Mutations in an antibody Fv directed at aspartate 1-decarboxylase

The surface covered by the binder, on aspartate 1-decarboxylase from Chloroflexota, was made up of strands, loops and a short stretch of helix. It presented acidic and basic side chains alongside isoleucines and exposed backbone.

Target sequence: MLVSMLRAKLHQARVTGADINYVGSITIDQDLLREVGMVPYERVLIASIESGARFETYIIEGPAGSGVIELNGAAARLVDIGDRLIIMAFTLSPFPPPKEWAPRVVVLDEKNQVVSVASEGVFPDATGN

Starting Fv: VH: QVQLQESGPGLVKPSETLSLTCTVSGFSIKVHHMHWVRQAPGKGLEWLGVIFSSGTTEYNTPFTSRLTISVDTSKNQFSLKLSSVTAADTAVYYCARREQSGFQHWGQGTLVTVSS VL: EIVLTQSPDFQSVTPKEKVTITCRASQSIESNLHWYQQKPDQSPKLLIKHASELVSGIPSRFSGSGSGTDFTLTINSLEAEDAATYYCQQSYNIFATFGQGTKLEIK

Modelled complex:
């Protein structure tokens, strides 16, 4: 039996842009992707702190160091520039999961720069830490 | 149901500080970004700035040294202070809320005249 | 910084004619352009969002088009109540820039 477990979270990512007429995706600064351990085309669950909207999309890599968090396609209707997002990646674990499961959580400031790593991401074989 | 209402003095002397409050109802400002826009008589709309739900602000470039936008979430209000005013600051001042990138909700506007 | 330039500044038009107003951005803003109508002593009213999406409750004679740098607001058959000033506004970044406005009057 498999259970879906939170693997990685990018916390308080501020929306910097939206393109409603582009193909549905979220564009994320590749330095942030490296820091949180997410990859291009990975499916993510996104929650907006301001709107309460929750939706899934896939990752497109954005310019390193840019701080870009851009929602594209239909997802752009669910957010505004300045909204704070919770971006979550999950993985499958055998049930019961390891006792020491700790997802990697990266907290951002208002300019999408890393403020802290709230958890190092202790889980089977998924983390670089 | 969504309502925004500007309030404050309609007359301000040159060199003093213009101070306005926007009282909102029908929503909580804790989860919205709130904006100020002004319009000089016979002129176009000029965006002044925003206070994000987080409390962070961004101001239009000409106003960065004179403008302060602040919020009182307990009163569901946010405010504008513009220091060192001149006759050029005479305008109708609007508070507004953006939704899906457009301004769907505006206050009725309040005229502030800068004159001795 | 993003500058929006509207054309014309002023237009005197006859009822039932087609009216076209343009907005040009100084750089690409994709589809992040919105149109407003403002009548004297009133707050602006959102007409079109995301370049071409008609806001609920706005008459179908209003339409918008364009992307990138060039955008158009069209009033297909002008009515007397459409006499107003029209503004475009960009949302490509946090600086909600407005165009200078286009005033329509009825002849």

All structures and changes in binding described here came from a computational model, and none was observed experimentally. Numbering runs sequentially along each chain rather than following an antibody scheme. Binder residues are marked VH or VL, and numbered residues without either mark belong to the target. The starting Fv served as the first running best.

1. The first variant had glutamine in place of VH Arg98, arginine in place of both VL Glu30 and VL Ser31, and valine in place of VL Glu53. Originally, VH Arg98 grazed Asp80 and Ile81, VL Glu30 lay near the like-charged Asp19 and Glu70, VL Ser31 hydrogen-bonded to Asn21, and VL Glu53 formed a salt bridge with Arg77. As a result of these mutations, predicted affinity fell. The glutamine hydrogen-bonded to Asp80 and the Ile81 backbone, and VL Arg30 paired with Glu70. However, Arg77 lost both its salt bridge and its backbone hydrogen bond from VH Gln100, which may have outweighed those gains.

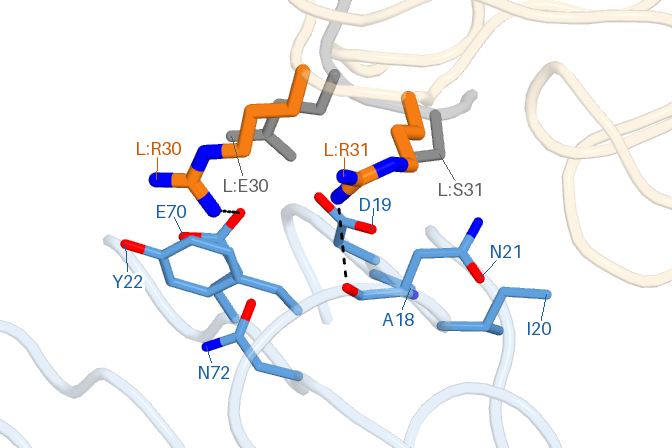
Arginine in place of VL Glu30 and VL Ser31, near target Asp19, Asn21 and Glu70, with old side chains gray, new ones orange and target residues blue. The close-ups each come from a single predicted structure, whose polar contacts are dashed; the text counts only contacts that most of the models share.

2. Tryptophan was put in place of VH Gln100 and lysine in place of VH Ser101, both in CDR-H3. The glutamine had rested on Arg77 and hydrogen-bonded to its backbone, while the serine's backbone had bonded to Asp80. Versus the running best, this variant was predicted to bind far worse. It could not be placed reliably on the target. Added bulk, or a positive charge near Arg77, might have disturbed the loop's fit.

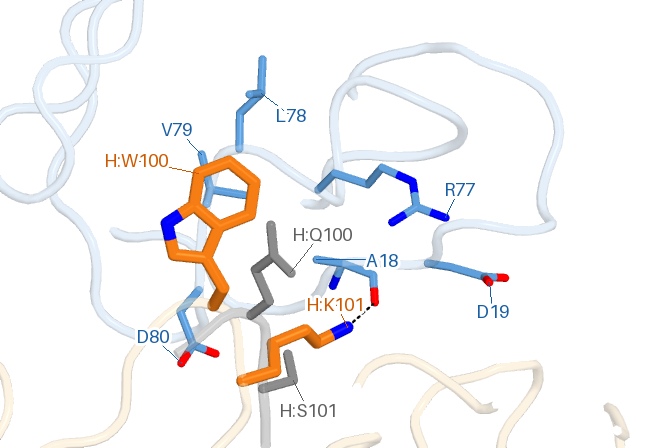
Tryptophan in place of VH Gln100 and lysine in place of VH Ser101, with target Arg77, Val79 and Asp80.

3. Aspartate stood in place of VH Phe52, a CDR-H2 residue that had lain against Gly82. The model suggested that this mutation greatly loosened binding, and no dependable binding geometry emerged. Glycine leaves its backbone open to a nonpolar partner, and a short, charged side chain was probably a poor cover for that patch.

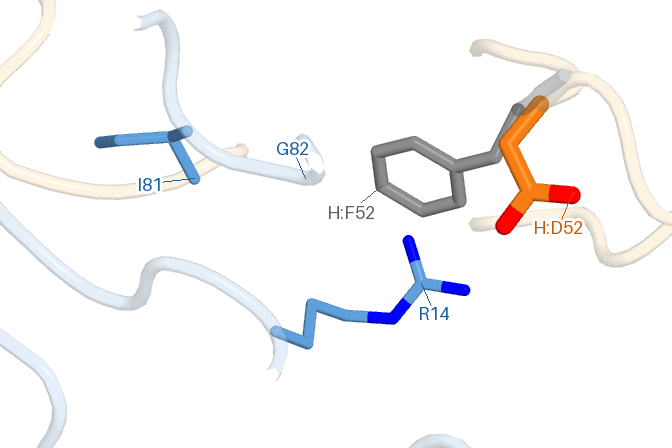
Aspartate in place of VH Phe52, laid onto the earlier design's pose, with target Arg14, Ile81 and Gly82.

4. This variant had tryptophan in place of VL Ile94, which had made a hydrophobic contact from CDR-L3 to Ile81. It was computed to be a worse binder than the running best. Its position on the target was uncertain, but since both side chains are hydrophobic, the size or shape of the indole was the likelier problem.

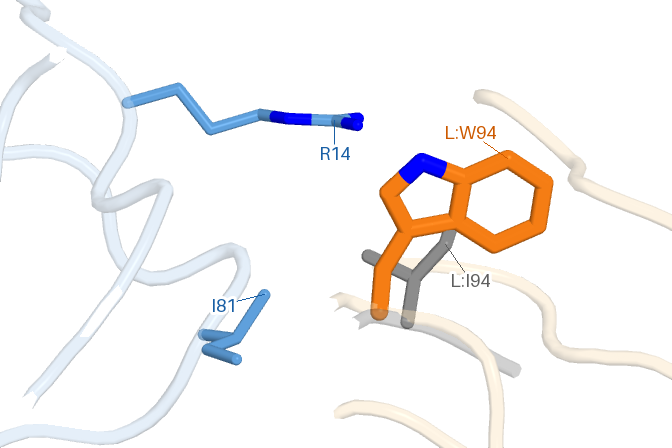
Tryptophan in place of VL Ile94, with target Arg14 and Ile81.

5. Tryptophan in place of VL His50 was paired with leucine in place of VL Ser91. The histidine had leaned on Ile20, and the serine had only brushed Ile81. With these mutations, predicted affinity was essentially neither gained nor lost, and they were not kept. Each new residue retained its predecessor's contact, suggesting room for larger side chains. Elsewhere, VH Arg98 settled against Asp80 and Ile81 while VH Ser101 lost its backbone bond to Asp80, possibly an even trade.

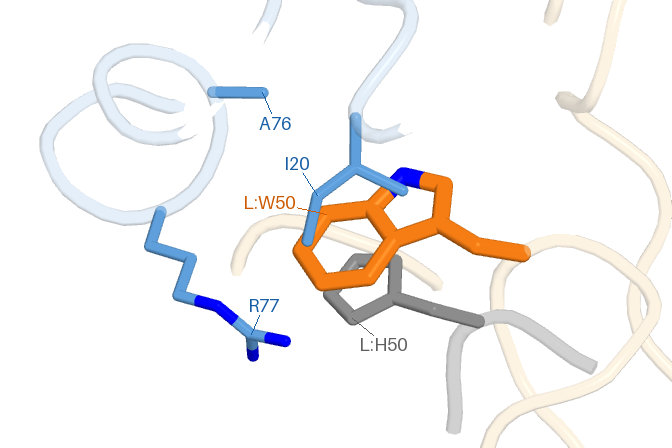
Tryptophan in place of VL His50, with target Ile20, Ala76 and Arg77.

6. Lysine was introduced in place of both VH Glu99, which had lightly touched Asp80, and VH Ser101, whose backbone had bonded to the same residue. Versus the running best, the variant was expected to bind worse. The model gave no trustworthy arrangement of the complex. Lysine might seem a natural partner for Asp80, but extra positive charge beside VH Arg98 and near target Arg77 may have been unfavorable.

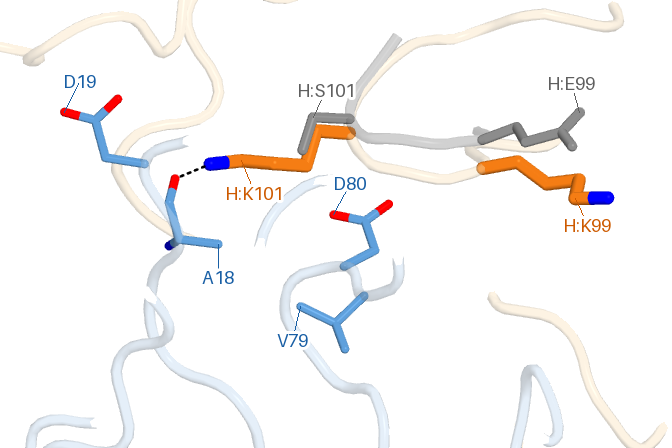
Lysine in place of VH Glu99 and VH Ser101, with target Ala18, Asp19, Val79 and Asp80.

7. The sole mutation was asparagine in place of VH Ser101, which had engaged Asp80 through its own backbone. The modeled complex suggested that it tightened binding, and the variant became the running best. Asparagine kept the backbone bond, packed against Asp80 and hydrogen-bonded to the Ile81 backbone, while VH Thr56 gained a hydrogen bond to Arg14. A somewhat larger, uncharged side chain probably fitted this target loop more fully than serine did.

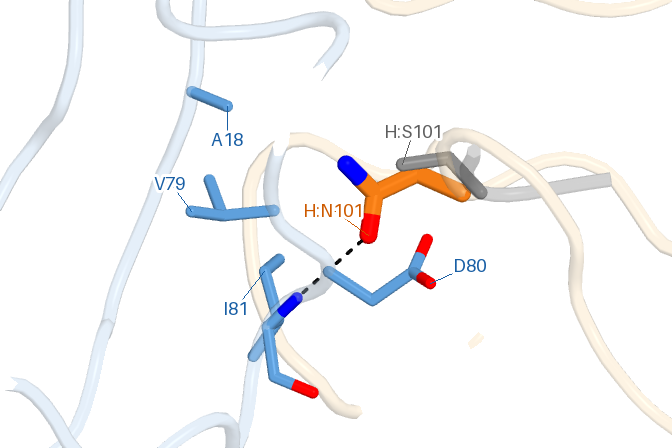
Asparagine in place of VH Ser101, with target Val79, Asp80 and Ile81.

8. Asparagine in place of VL Ser31 was combined with tyrosine in place of VL Ile94. The serine had hydrogen-bonded to Asn21, and the isoleucine had rested on Ile81. The variant was predicted to be a far worse binder than the running best, and its contacts could not be assigned with confidence. An aromatic residue at VL position 94 may again have fitted poorly, although the two mutations were not separated.

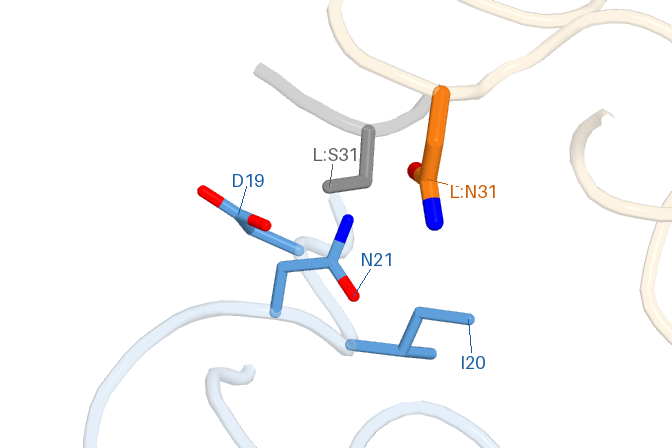
Asparagine in place of VL Ser31, with target Asp19, Ile20 and Asn21.

9. Threonine was tried in place of VL Asn93, a CDR-L3 residue in marginal contact with Ile81. As a result, some predicted affinity was lost. Threonine touched Ile81 just as lightly, while in the other chain VH Thr56 lost its hydrogen bond to Arg14. The local contacts did not explain the result.

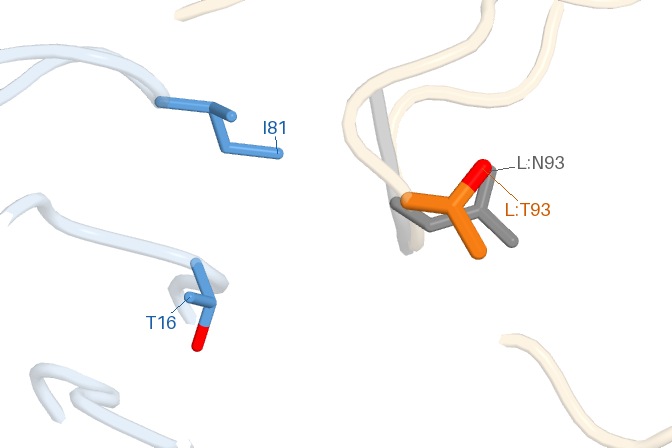
Threonine in place of VL Asn93, with target Thr16 and Ile81.

10. This variant carried leucine in place of VH Phe52, arginine in place of VH Thr56, valine in place of VL Glu30 and phenylalanine in place of VL His50. In that order, the old residues had contacted Arg14 and Gly82, Arg14 and Glu110, Asp19, and Ile20. Versus the running best, it was computed to bind far worse, and it adopted no well-defined position. An arginine near Arg14 could have been repelled, but no single mutation could be held responsible.

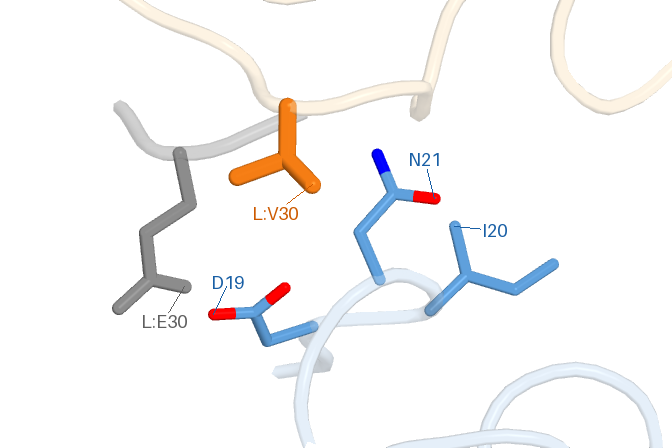
Valine in place of VL Glu30, with target Asp19, Ile20 and Asn21.

11. Leucine was put in place of both VH Phe52 and VH Asn101. The phenylalanine had covered Arg14 and Gly82, and the asparagine had bonded to Asp80 and the Ile81 backbone. The modeled complex suggested little change in binding, and the running best was retained. VH Leu52 covered the same residues, implying that a nonpolar side chain there need not be aromatic. VH Leu101 packed against Ala18 and Asp80 without hydrogen bonds, and VH Arg98 gained a salt bridge to Asp80. These contacts may have offset the losses, which included the salt bridge from VH Glu58 to Lys111.

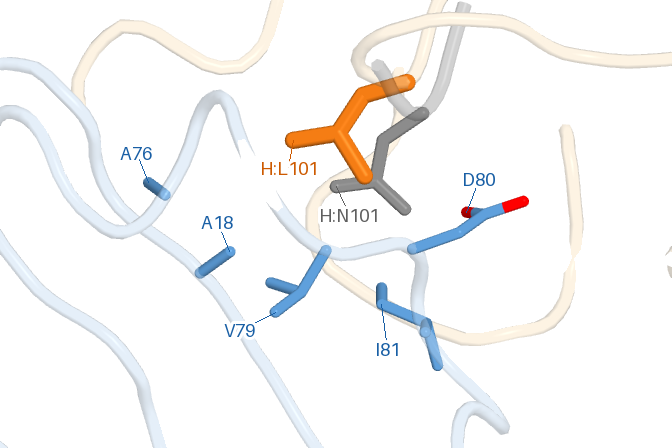
Leucine in place of VH Asn101, with target Ala18, Asp80 and Ile81.

12. The mutations were arginine in place of VH Ser53, tyrosine in place of VH Glu58, alanine in place of VL Ser31 and threonine in place of VL Tyr92. The serines had hydrogen-bonded to Glu50 and Asn21 respectively, the glutamate had paired with Lys111, and VL Tyr92 had skimmed Thr16 and Ile81. By prediction, this was a far worse binder than the running best. No reliable complex was obtained. Removing several polar contacts at once, or crowding Glu50 with a long side chain, could have been the cause.

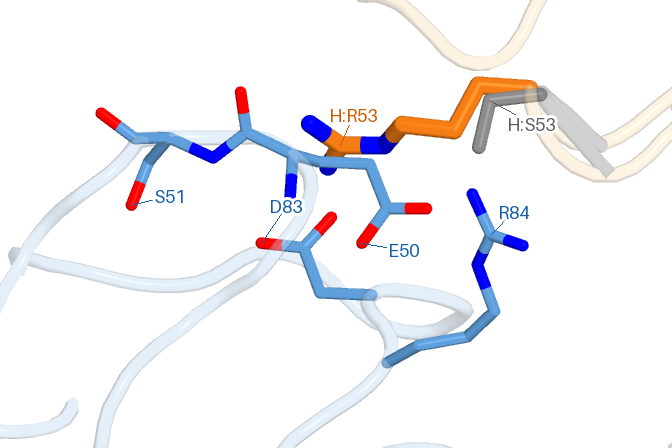
Arginine in place of VH Ser53, laid onto the earlier design's pose, with target Glu50, Asp83 and Arg84.

13. This variant had asparagine in place of VH Val31, alanine in place of VH Ser53, serine in place of VH Thr56 and aspartate in place of VH Gln100. The first two had contacted Glu50, the threonine Arg14 and Glu110, and the glutamine Arg77 and Asp80. As a result of these mutations, predicted affinity rose, and all four were carried forward. VH Asp100 formed a salt bridge with Arg77, VH Arg98 formed one with Asp80, and VH Asn101 exchanged its Asp80 contacts for a bond to the Val79 backbone. VH Ala53 still rested on Glu50, without a hydrogen bond, whereas VH Asn31 and VH Ser56 made only faint contact. The new charge pairs were the likeliest source of the gain, though no mutation was tested alone.

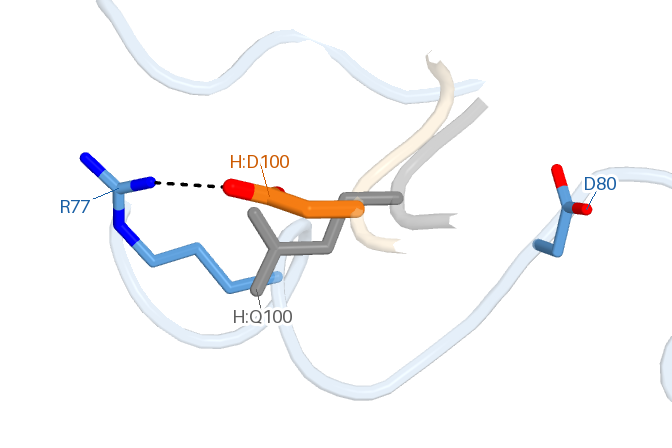
Aspartate in place of VH Gln100, with target Arg77 and Asp80.

14. Glutamate in place of VH Ser54 and lysine in place of VH Asp100 were joined by tryptophan in place of both VL His50 and VL Glu53. The serine had touched Arg84, the histidine had touched Ile20, and both original acidic residues had paired with Arg77. Versus the running best, the variant was predicted to bind far worse. VH Glu54 gained a salt bridge to Arg14, the tryptophans lay against Ile20 and Arg77, and the lysine also met Arg77. Both salt bridges to Arg77 disappeared, as did that between VH Arg98 and Asp80. Added packing apparently could not replace charge complementarity.

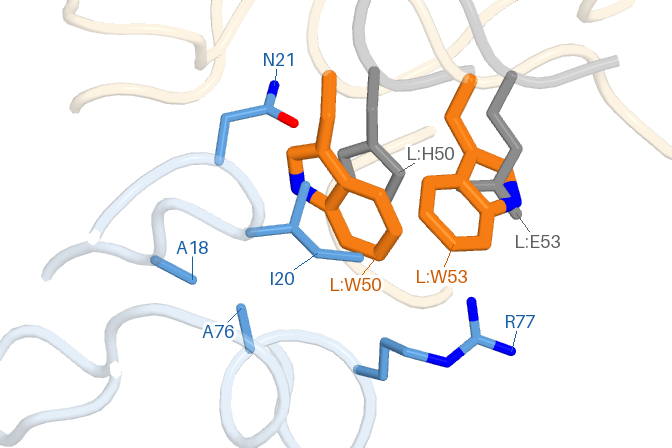
Tryptophan in place of VL His50 and VL Glu53, with target Ile20, Asn21 and Arg77.

15. Aspartate stood in place of VH Asn31, which had scarcely reached Glu50, and proline in place of VH Ser54, which had rested on Arg84. The modeled complex suggested that the pair loosened binding. Contacts changed little, with proline touching Arg14 as well as Arg84, and offered no clear explanation. An acid near Glu50, or proline's constraint on the CDR-H2 backbone, might have been responsible.

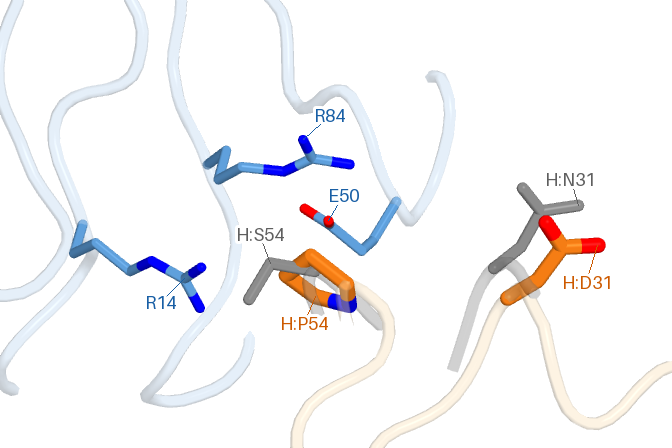
Proline in place of VH Ser54 and aspartate in place of VH Asn31, with target Arg14, Glu50 and Arg84.

16. Asparagine was put in place of VH Ala53 and arginine in place of VH Ser54, residues that had lain against Glu50 and Arg84 respectively. The variant was expected to be a far worse binder than the running best. Asparagine hydrogen-bonded to Glu50 and arginine formed a salt bridge with Glu110, but the arginine also sat close to the like-charged Arg84, and VH His33 lost its packing against Glu50. Repulsion and crowding probably cost more than the new bonds returned.

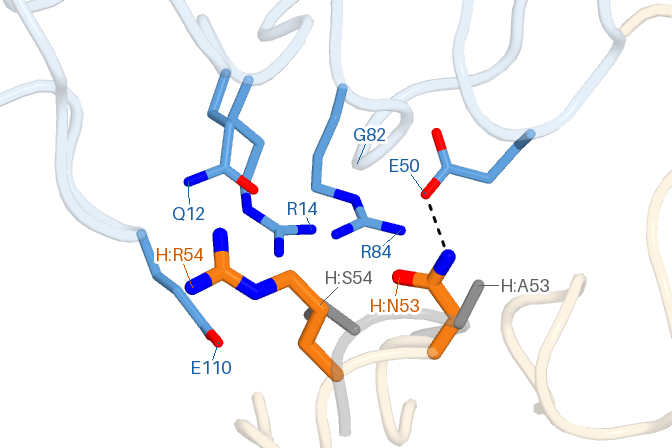
Arginine in place of VH Ser54 and asparagine in place of VH Ala53, with target Glu50, Arg84 and Glu110.

17. Alanine in place of VH Gly102 was combined with lysine in place of VL Tyr92. The glycine had made no persistent target contact, and the tyrosine had only grazed Thr16 and Ile81. As a result of these mutations, predicted affinity was gained, and the variant became the running best. The lysine formed a salt bridge with Glu70, although VL Asn32 lost its hydrogen bond to the Ala18 backbone. The new charge pair was a plausible cause. The alanine also lacked lasting target contact, but an indirect effect on CDR-H3 could not be excluded.

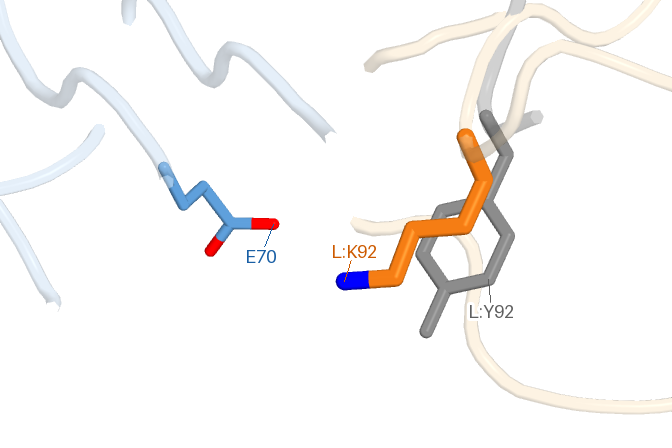
Lysine in place of VL Tyr92, with target Glu70.

The best design overall was variant 17, which accumulated the mutations of variants 7, 13 and 17. It differed from the start by VH Asn31, VH Ala53, VH Ser56, VH Asp100, VH Asn101, VH Ala102 and VL Lys92. It was predicted to bind far better than the starting Fv, and its interface was modeled with confidence.

Final Fv: VH: QVQLQESGPGLVKPSETLSLTCTVSGFSIKNHHMHWVRQAPGKGLEWLGVIFASGSTEYNTPFTSRLTISVDTSKNQFSLKLSSVTAADTAVYYCARREDNAFQHWGQGTLVTVSS VL: EIVLTQSPDFQSVTPKEKVTITCRASQSIESNLHWYQQKPDQSPKLLIKHASELVSGIPSRFSGSGSGTDFTLTINSLEAEDAATYYCQQSKNIFATFGQGTKLEIK

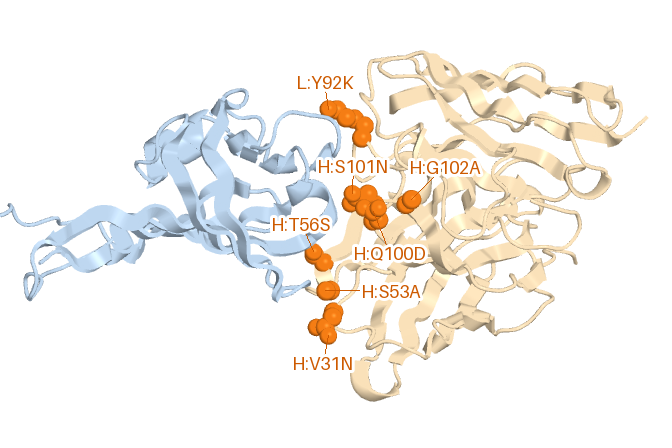
The whole final complex, with the target pale blue, the binder pale orange and the side chains that differ from the start as orange spheres.

Overall, the predictions favored a binder that met the target's charges with opposite ones. Acidic residues at VH 100 and VL 53 paired with Arg77, arginine at VH 98 with Asp80, glutamate at VH 58 with Lys111, and lysine at VL 92 with Glu70. Support for these pairs came from combined mutations, so their separate contributions remained uncertain.

The predictions also favored a nonpolar side chain at VH 52 over Gly82, isoleucine at VL 94 against Ile81, and a medium-sized, uncharged residue at VH 101, where asparagine improved on serine and leucine appeared tolerable. Histidine or tryptophan at VL 50 covered Ile20, and small residues seemed to suit VH 53 and VH 54. Serine at VL 31 kept its hydrogen bond to Asn21, and VH His33, which was never varied, bonded to Asp83.

Single mutations argued against aspartate at VH 52, tryptophan at VL 94 and threonine at VL 93. Combined mutations argued, less directly, against lysine at VH 99 to 101, charged residues or proline at VH 54, and removal of the acids facing Arg77. New contacts did not improve predicted binding in variants that left Arg77 unpaired or set a positive charge beside Arg84.